# Tuning a minibinder against a type I site-specific deoxyribonuclease

A tryptophan near the target's C-terminus marked one end of the binding site, which ran from there across several leucines and past a loop aspartate. The target was a bacterial type I site-specific deoxyribonuclease, possibly just one domain of it.

Target sequence: MAEINKATLTEADIISKYLLPAIKAAGWDDLTQIRQEVKLRDGKVVVRGQMAARKKVKSADIVLYHKMGLPLAVIEAKANKHEIGKGMQQGLDYARLLDVPFVFSSNGDGFVFHDKTNPATLESEIALEDFPSPGQLWDKLCT

The starting binder, a 65-residue helical protein: MTEEEKIELRLIIRRYRKQRNDGLDEFGEYLASENAIFRKWLKEYAKGVTDDEALDLLQEFLNQQ

The two are predicted to dock like this:
């Protein structure tokens, strides 16, 4: 029996070995409800005289969907050496662009959960095995 | 139209307009193209009008429900 040292894993390994298994175990369908490396365009094309600014492409680590075309949540991952909430600001920036109310940050030890639908308890920390189900997040958005 | 479809359409319309205002038109169009219920109802309301007009008509219909 080998004990895994999470601190040696890459961010990609944290996603594949800890985050995606927890998300799938909570009932999210890998084919239709989970997308990785979702490209987002940031900013407008700005024309000053005859010049246009180049748009930057940003990438969200994981986006969760109610159905195809209906995102619900953004998840940002960091390697385990970082604190669990290290990705939260980046996640909040992406959530604003996607207009989704649920943001998660993780380093493989659990999630910091930012729930814009619950201003009384805006942020909390949850264990990997307590990751919310698709129905739980959809119900929160609909109330 | 089901109650869930109405909730989904209200959300999709709101996001589509916001994303266009934020300069994310191509991303908003991509998300809308992935949603079969939105495509169905937009096509129904876009007969003889622009997409913006169809969205206004669909939003008004949803507001009366």
């Amino acid at each position: 029996m080998a004990e895994i040292n999470k601190a040696t894993l890459t961010e990609a390994d944290i996603i594949s070995k800890y985050l995606l298994p927890a998300i799938k175990a909570a009932g999210w369908d890998d084919l239709t409800q989970i997308r990785q490396e979702v490209k987002l365009r940031d900013g407008k094309v700005v024309v000053r005289g005859q010049m246009a600014a180049r748009k930057k492409v940003k990438s969200a680590d994981i986006v969760l969907y109610h159905k195809m075309g209906l995102p619900l949540a953004v998840i940002e991952a960091k390697a385990n050496k970082h604190e669990i909430g290290k990705g939260m600001q980046q996640g909040l920036d992406y959530a604003r662009l996607l207009d989704v109310p649920f943001v998660f940050s993780s380093n493989g030890d659990g999630f910091v959960f930012h729930d814009k639908t619950n201003p009384a308890t805006l942020e909390s920390e949850i264990a990997l095995e307590d990751f919310p189900s698709p129905g739980q997040l959809w119900d929160k958005l609909c109330t | 139209m089901t109650e869930e479809e109405k909730i989904e359409l209200r959300l999709i319309i709101r996001r589509y307009r916001k994303q266009r205002n934020d300069g994310l038109d191509e991303f908003g169009e991509y998300l809308a193209s992935e949603n079969a219920i939105f495509r169905k109802w937009l096509k129904e309301y876009a007969k003889g009008v622009t997409d913006d007009e169809a969205l206004d008509l669909l939003q008004e219909f949803l507001n009366q429900q």

Nothing was tested at the bench; all structures and effects on binding were computed.

The binder's first helix lay along target Trp138, Leu70 and Asp99. The following loop and second helix reached target Leu40, Leu97, Leu98 and Pro71. Each round changed the best design so far, called the parent.

## Round 1: I7K, L11A, L31Y and E34Q

Introducing I7K, L11A, L31Y and E34Q sharply decreased the binder's predicted affinity. In the parent's first helix, Ile7 had rested on target Trp138 and Cys142, and Leu11 on target Leu70 and Leu141. In its second, Leu31 had covered target Gly69 and Pro71, and Glu34 had met target Met68. The variant could not be placed reliably, and no single change could be blamed.

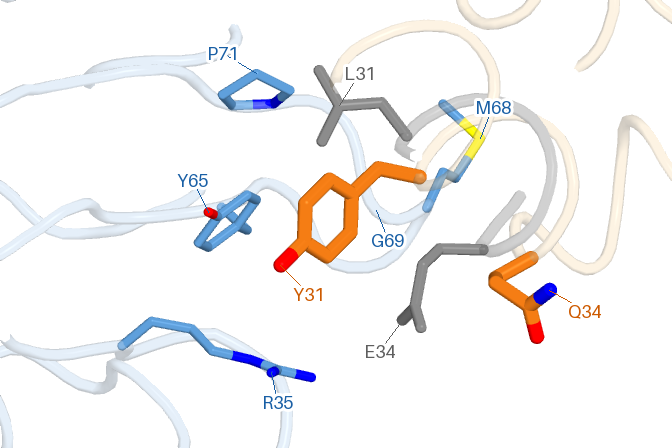
L31Y and E34Q near target Tyr65, Met68, Gly69 and Pro71, with old side chains in gray, new ones in orange and target residues in blue. Throughout, dashed lines are the polar contacts of just the one model drawn; a bond that most other predictions lack is treated as absent in the text.

## Round 2: R15K

R15K greatly weakened predicted binding. From the first helix, binder Arg15 had hydrogen-bonded to the backbone of target Pro71 and Asp99 and formed a salt bridge with that aspartate. Lysine kept the charge, yet gave no trustworthy complex. Its single amino group probably could not span the two backbone sites as the broad guanidinium had.

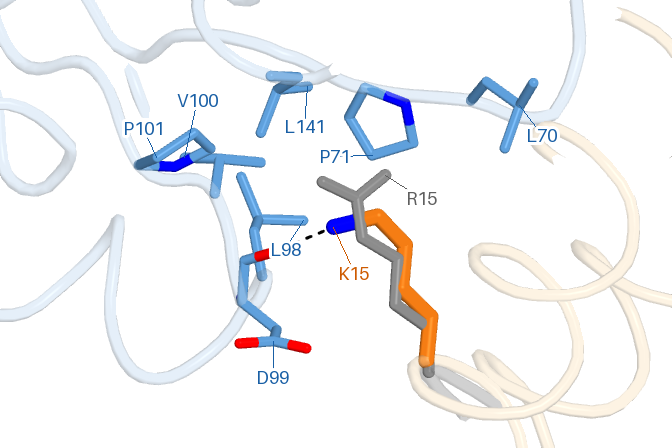
R15K beside target Pro71, Leu98 and Asp99.

## Round 3: Q19L

For Q19L, the computed consequence for complex formation was a gain. Binder Gln19, in the first helix, had grazed target Leu97 and Leu98, while the leucine only brushed Leu97. Elsewhere, binder Asn35 gained a hydrogen bond to the backbone of target Met68, binder Glu4 lost its bond to target His66, and binder Arg15 lost its salt bridge.

A nonpolar side chain plausibly suited the neighbouring leucines, though the contacts did not clearly explain the gain. This design became the parent.

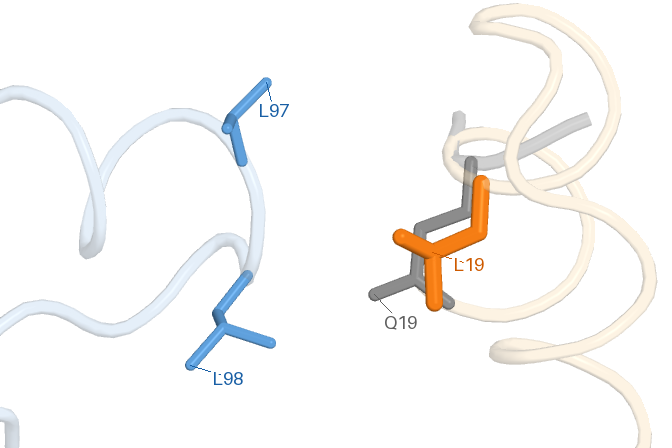
Q19L next to target Leu97 and Leu98.

## Round 4: E4D, L11K and D25G

Introducing E4D, L11K and D25G lowered the modelled affinity severely. Binder Glu4 had paired with target Lys67, and binder Leu11 had nestled among target Leu70, Trp138 and Leu141. Asp25, in the binder's second helix, had made no lasting contact. No dependable complex emerged. Burying a charge at position 11 seemed the likeliest cause, but that change was not tested alone.

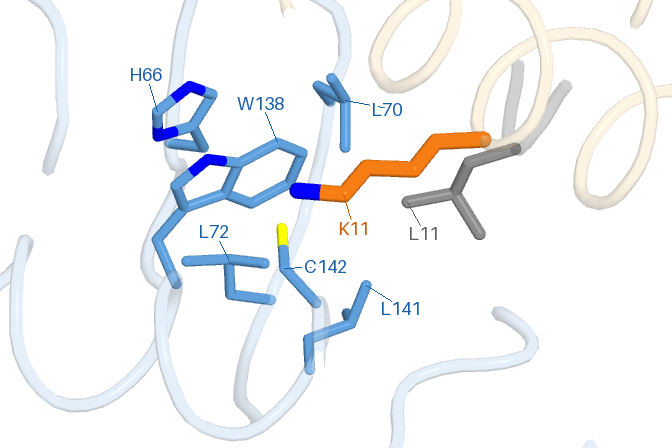
L11K, overlaid on the parent's pose, among target Leu70, Trp138 and Leu141.

## Round 5: I7K, I12F, R15Q and I37L

Together, I7K, I12F, R15Q and I37L improved predicted binding. Where binder Ile7 had simply leaned on target Trp138, lysine lay along Trp138, Leu141 and Thr143 and hydrogen-bonded to the backbone of the first two. Binder Gln15 kept arginine's bonds to the target backbone at Pro71 and Asp99, suggesting that these mattered more than the charge.

Binder Phe12 only skimmed target Gly69 and Leu70, whereas isoleucine had packed against the latter, and Leu37 in the third helix made no steady contact. Binder Glu4 gained a hydrogen bond to target Trp138, while binder Asn35 lost its bond to target Met68. The credit could not be divided, and all four changes were carried forward.

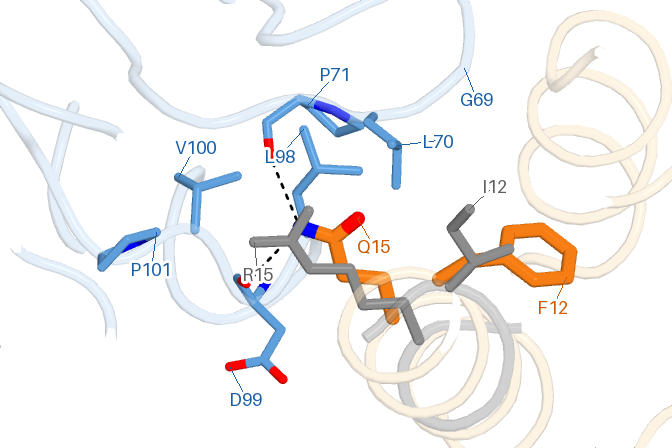
R15Q and I12F near target Gly69, Leu70, Pro71 and Asp99.

## Round 6: K7F, Q15W, L31Q and E34H

K7F, Q15W, L31Q and E34H brought a large predicted loss in complex formation. Binder Phe7 still touched target Trp138 and Leu141 but could not make lysine's hydrogen bonds. Binder Trp15 bonded to the target backbone at Leu98 instead of Pro71 and Asp99. Binder Gln31 traded target Pro71 for Tyr65, and binder His34 stayed on target Met68. The lost backbone bonds may have contributed, though no change was isolated.

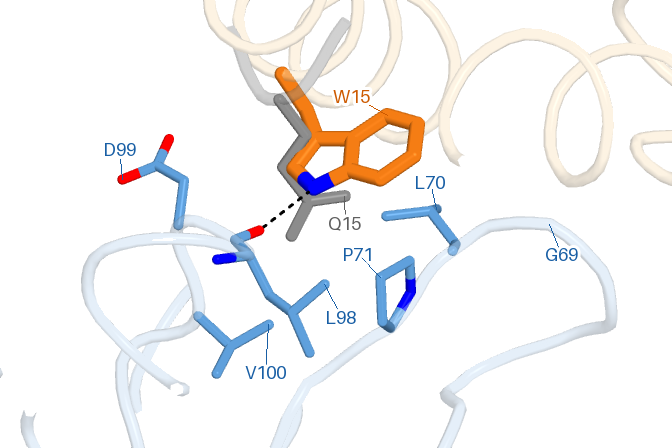
Q15W beside target Pro71, Leu98 and Asp99.

## Round 7: F12R

Introducing F12R cut the predicted affinity drastically. Binder Phe12, in the first helix, had made only glancing contact with target Gly69 and Leu70, yet with arginine there was no convincing binding mode. Since both isoleucine and phenylalanine had been accommodated, the position probably needed a nonpolar group, and a positive charge near target Lys67 may have been unwelcome.

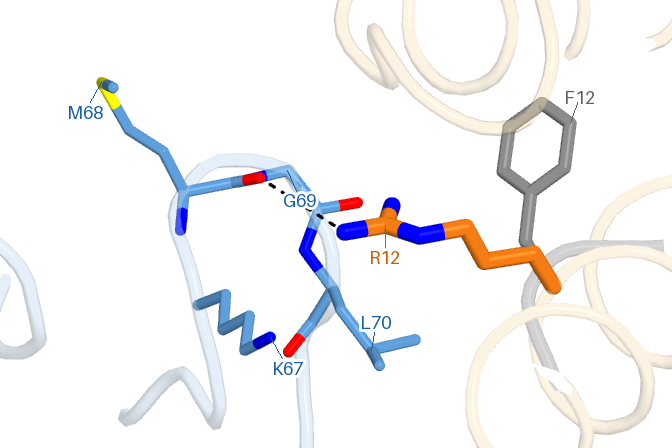
F12R near target Lys67, Met68, Gly69 and Leu70.

## Round 8: E4H, E26Y, Y30Q and L31R

E4H, E26Y, Y30Q and L31R greatly weakened modelled binding. Binder Glu4 had hydrogen-bonded to target His66 and Trp138. In the second helix, Glu26 had brushed target Arg41, Tyr30 had brushed target Arg35 and Tyr65, and Leu31 had sat on target Gly69 and Pro71. The variant's placement was uncertain; losing the glutamate's bonds or putting a charge at position 31 could each have hurt.

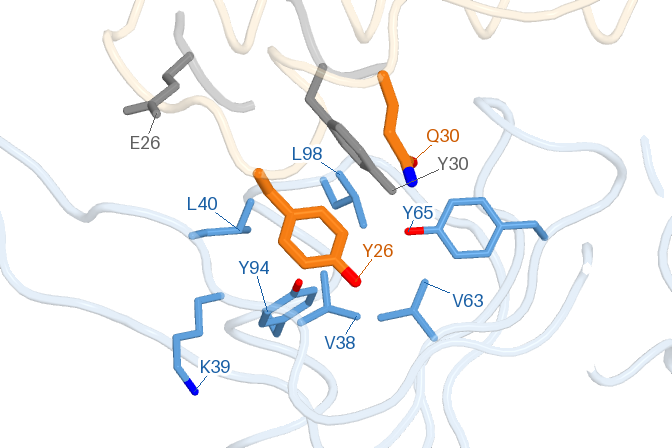
E26Y and Y30Q, overlaid on the parent's pose, near target Val38, Leu40 and Tyr65.

## Round 9: L19M

L19M made essentially no difference to predicted complex formation. Binder Leu19 by now rested against target Leu98, and methionine, similarly sized and nonpolar, did the same. Nearby, binder Leu24 exchanged contact with target Leu40 for Asp42. The parent kept its leucine.

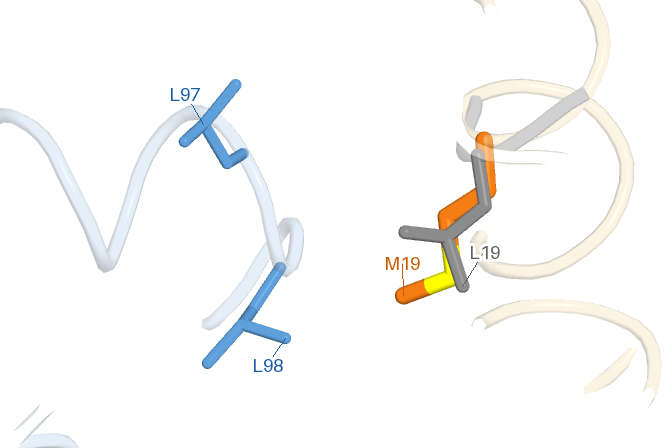
L19M next to target Leu97 and Leu98.

## Round 10: L24W

Introducing L24W left the expected affinity about the same. Leu24, in the binder's loop, had touched target Leu40, Arg41 and Leu97, and tryptophan also reached Asp42 and Lys58. Binder Gln15 and Tyr30 gained hydrogen bonds to the target's Leu98 backbone and Arg35 respectively, while binder Lys18 lost its bond to the backbone of target Arg96. There was apparently room for a large ring, but the change was not kept.

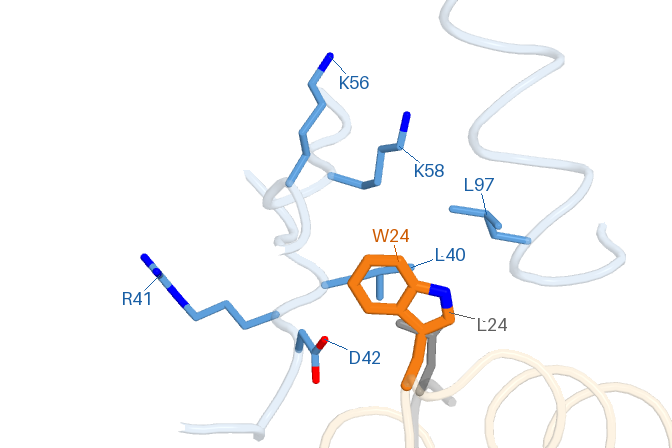
L24W among target Leu40, Arg41, Asp42, Lys58 and Leu97.

## Round 11: L11H, K18F, L19F and N35H

L11H, K18F, L19F and N35H weakened predicted binding severely, leaving no reliable complex. In the parent, Leu11 had filled the patch beside target Trp138, Lys18 had engaged target Arg96 and Asp99, Leu19 had met target Leu98, and the loop residue Asn35 had grazed the target around Gly69. A polar histidine in the greasy site at position 11 was one suspect among several.

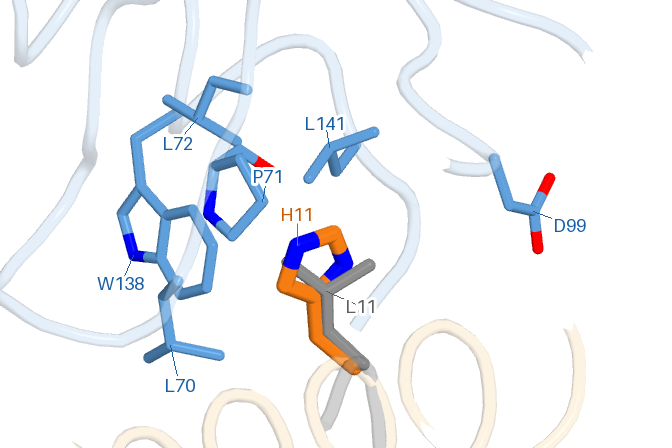
L11H, overlaid on the parent's pose, among target Leu70, Leu72, Trp138 and Leu141.

## Round 12: L11A, F12I, L19F and L31F

For L11A, F12I, L19F and L31F, the computed consequence was a large loss of binding. The variant had no credible pose to inspect. Alanine was presumably too short to reach target Leu70, Trp138 and Leu141 as binder Leu11 had, and the new rings may have fitted poorly where leucines had met target Leu98 and Pro71. Ile12 merely restored the binder's starting residue.

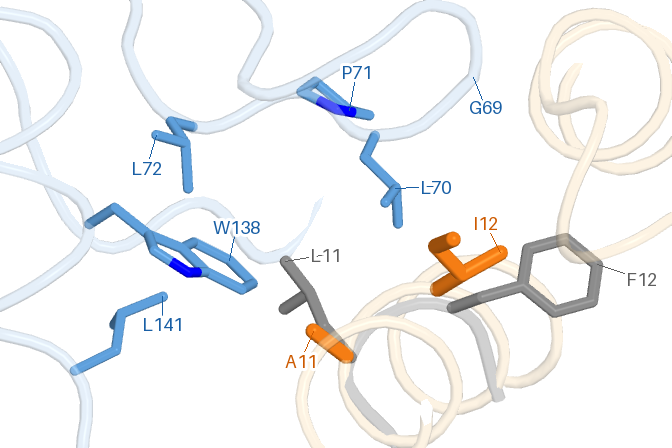
L11A and F12I, overlaid on the parent's pose, near target Leu70, Trp138 and Leu141.

## Round 13: E8Y

Introducing E8Y decreased the predicted affinity steeply. Binder Glu8, in the first helix, had hydrogen-bonded to target His66 and formed a salt bridge with Lys67. Tyrosine gave up both, though it still lay against target His66, Leu70 and Trp138 and bonded to the Met68 backbone. Binder Lys7 and Gln15 also lost their bonds to the target backbone at Trp138 and Pro71 respectively. The ring seemed both to remove a charge pair and to unsettle its neighbours.

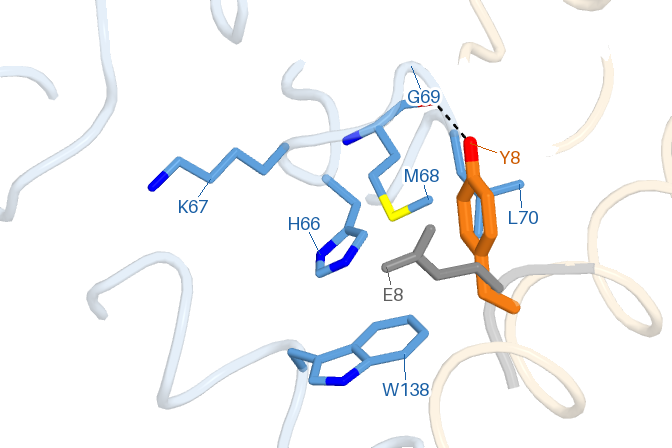
E8Y among target His66, Lys67, Met68, Leu70 and Trp138.

## Round 14: R14Y

R14Y greatly weakened computed binding. Binder Arg14, in the first helix, had formed a salt bridge with target Asp99, and tyrosine replaced it with a hydrogen bond. Binder Gln15 and Lys18 also let go of the target backbone at Asp99 and Arg96 respectively. The charge pair had probably steadied this whole stretch of helix.

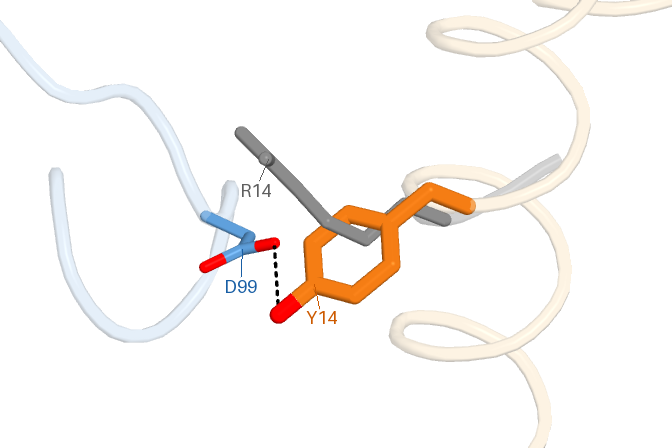
R14Y beside target Asp99.

## Round 15: L24F, G28A and L55V

L24F, G28A and L55V produced a predicted gain in complex formation. Binder Phe24 kept leucine's contacts with target Leu40, Arg41 and Leu97 and added Asp42, while binder Lys18 lost its hold on target Arg96 and Asp99. Binder positions 28 and 55, in the second and fourth helices, had no steady target contact before or after.

Alanine may have stabilized the helix relative to glycine. Tryptophan at position 24 had also reached target Asp42 without benefit, so that contact alone did not explain the gain. All three changes passed into the parent.

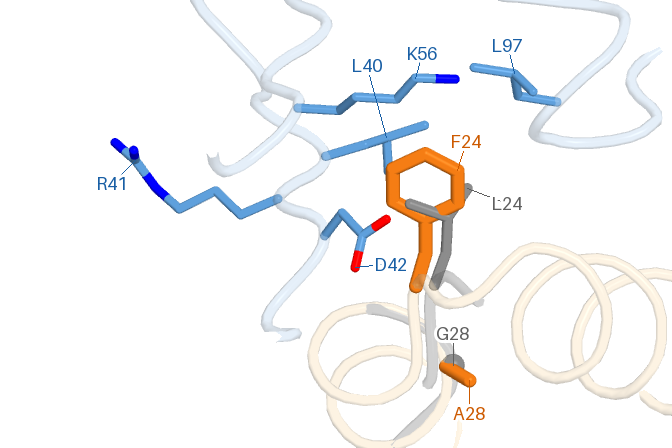
L24F and G28A, shown with target Leu40, Arg41, Asp42 and Leu97.

## Round 16: L31F

Introducing L31F decreased the predicted affinity. Binder Leu31 had covered target Gly69 and Pro71, and phenylalanine kept both while adding Tyr65 and Leu98. The contacts therefore did not account for the loss, though the rigid ring may have seated the second helix less comfortably. The parent was retained.

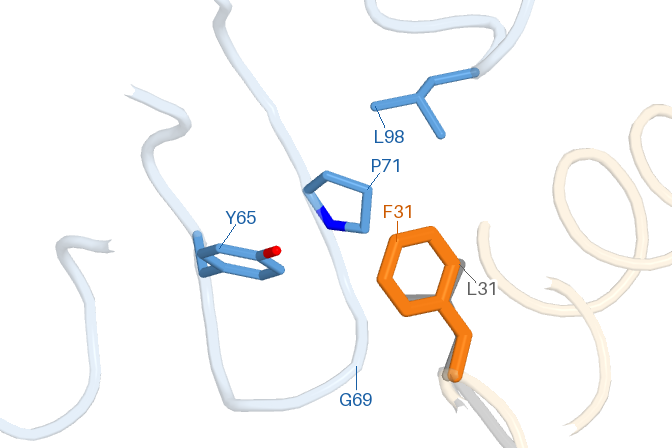
L31F among target Tyr65, Gly69, Pro71 and Leu98.

## The final design

The best design came from round 15 and carried I7K, I12F, R15Q, Q19L, L24F, G28A, I37L and L55V. It was predicted to bind far better than the starting binder, with a confidently modelled interface.

Final sequence: MTEEEKKELRLFIRQYRKLRNDGFDEFAEYLASENALFRKWLKEYAKGVTDDEAVDLLQEFLNQQ

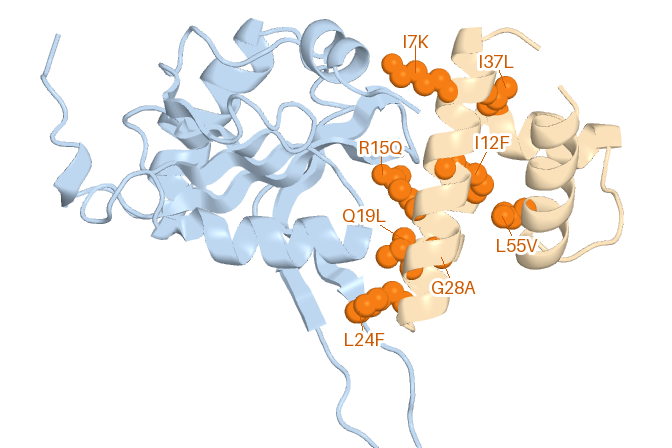
The final complex, with the target in pale blue, the binder in pale orange and side chains that differ from the start as orange spheres.

## What this target wanted from a binder

The predictions favored a first helix with a hydrophobic centre and well-placed polar groups around it. Binder Leu11 sat against target Leu70, Trp138 and Leu141; every variant replacing it fared far worse, though always with other changes present. Flanking it, the models preferred glutamate at binder position 8 for target His66 and Lys67, and arginine at 14 for target Asp99. Glutamine or arginine at 15 bridged the target backbone at Pro71 and Asp99. Binder Glu4 and Lys7 added hydrogen bonds around target Trp138, although their separate worth was not established.

Elsewhere the predictions favored nonpolar binder residues: phenylalanine or isoleucine at 12, leucine or methionine at 19, a sizeable hydrophobe at 24 and leucine at 31. Binder Phe27, never varied, covered target Val38, Leu40 and Leu98. The models argued against arginine at 12, lysine at 15, tyrosine in place of the charges at 8 or 14, and phenylalanine at 31, even though that ring touched more of the target.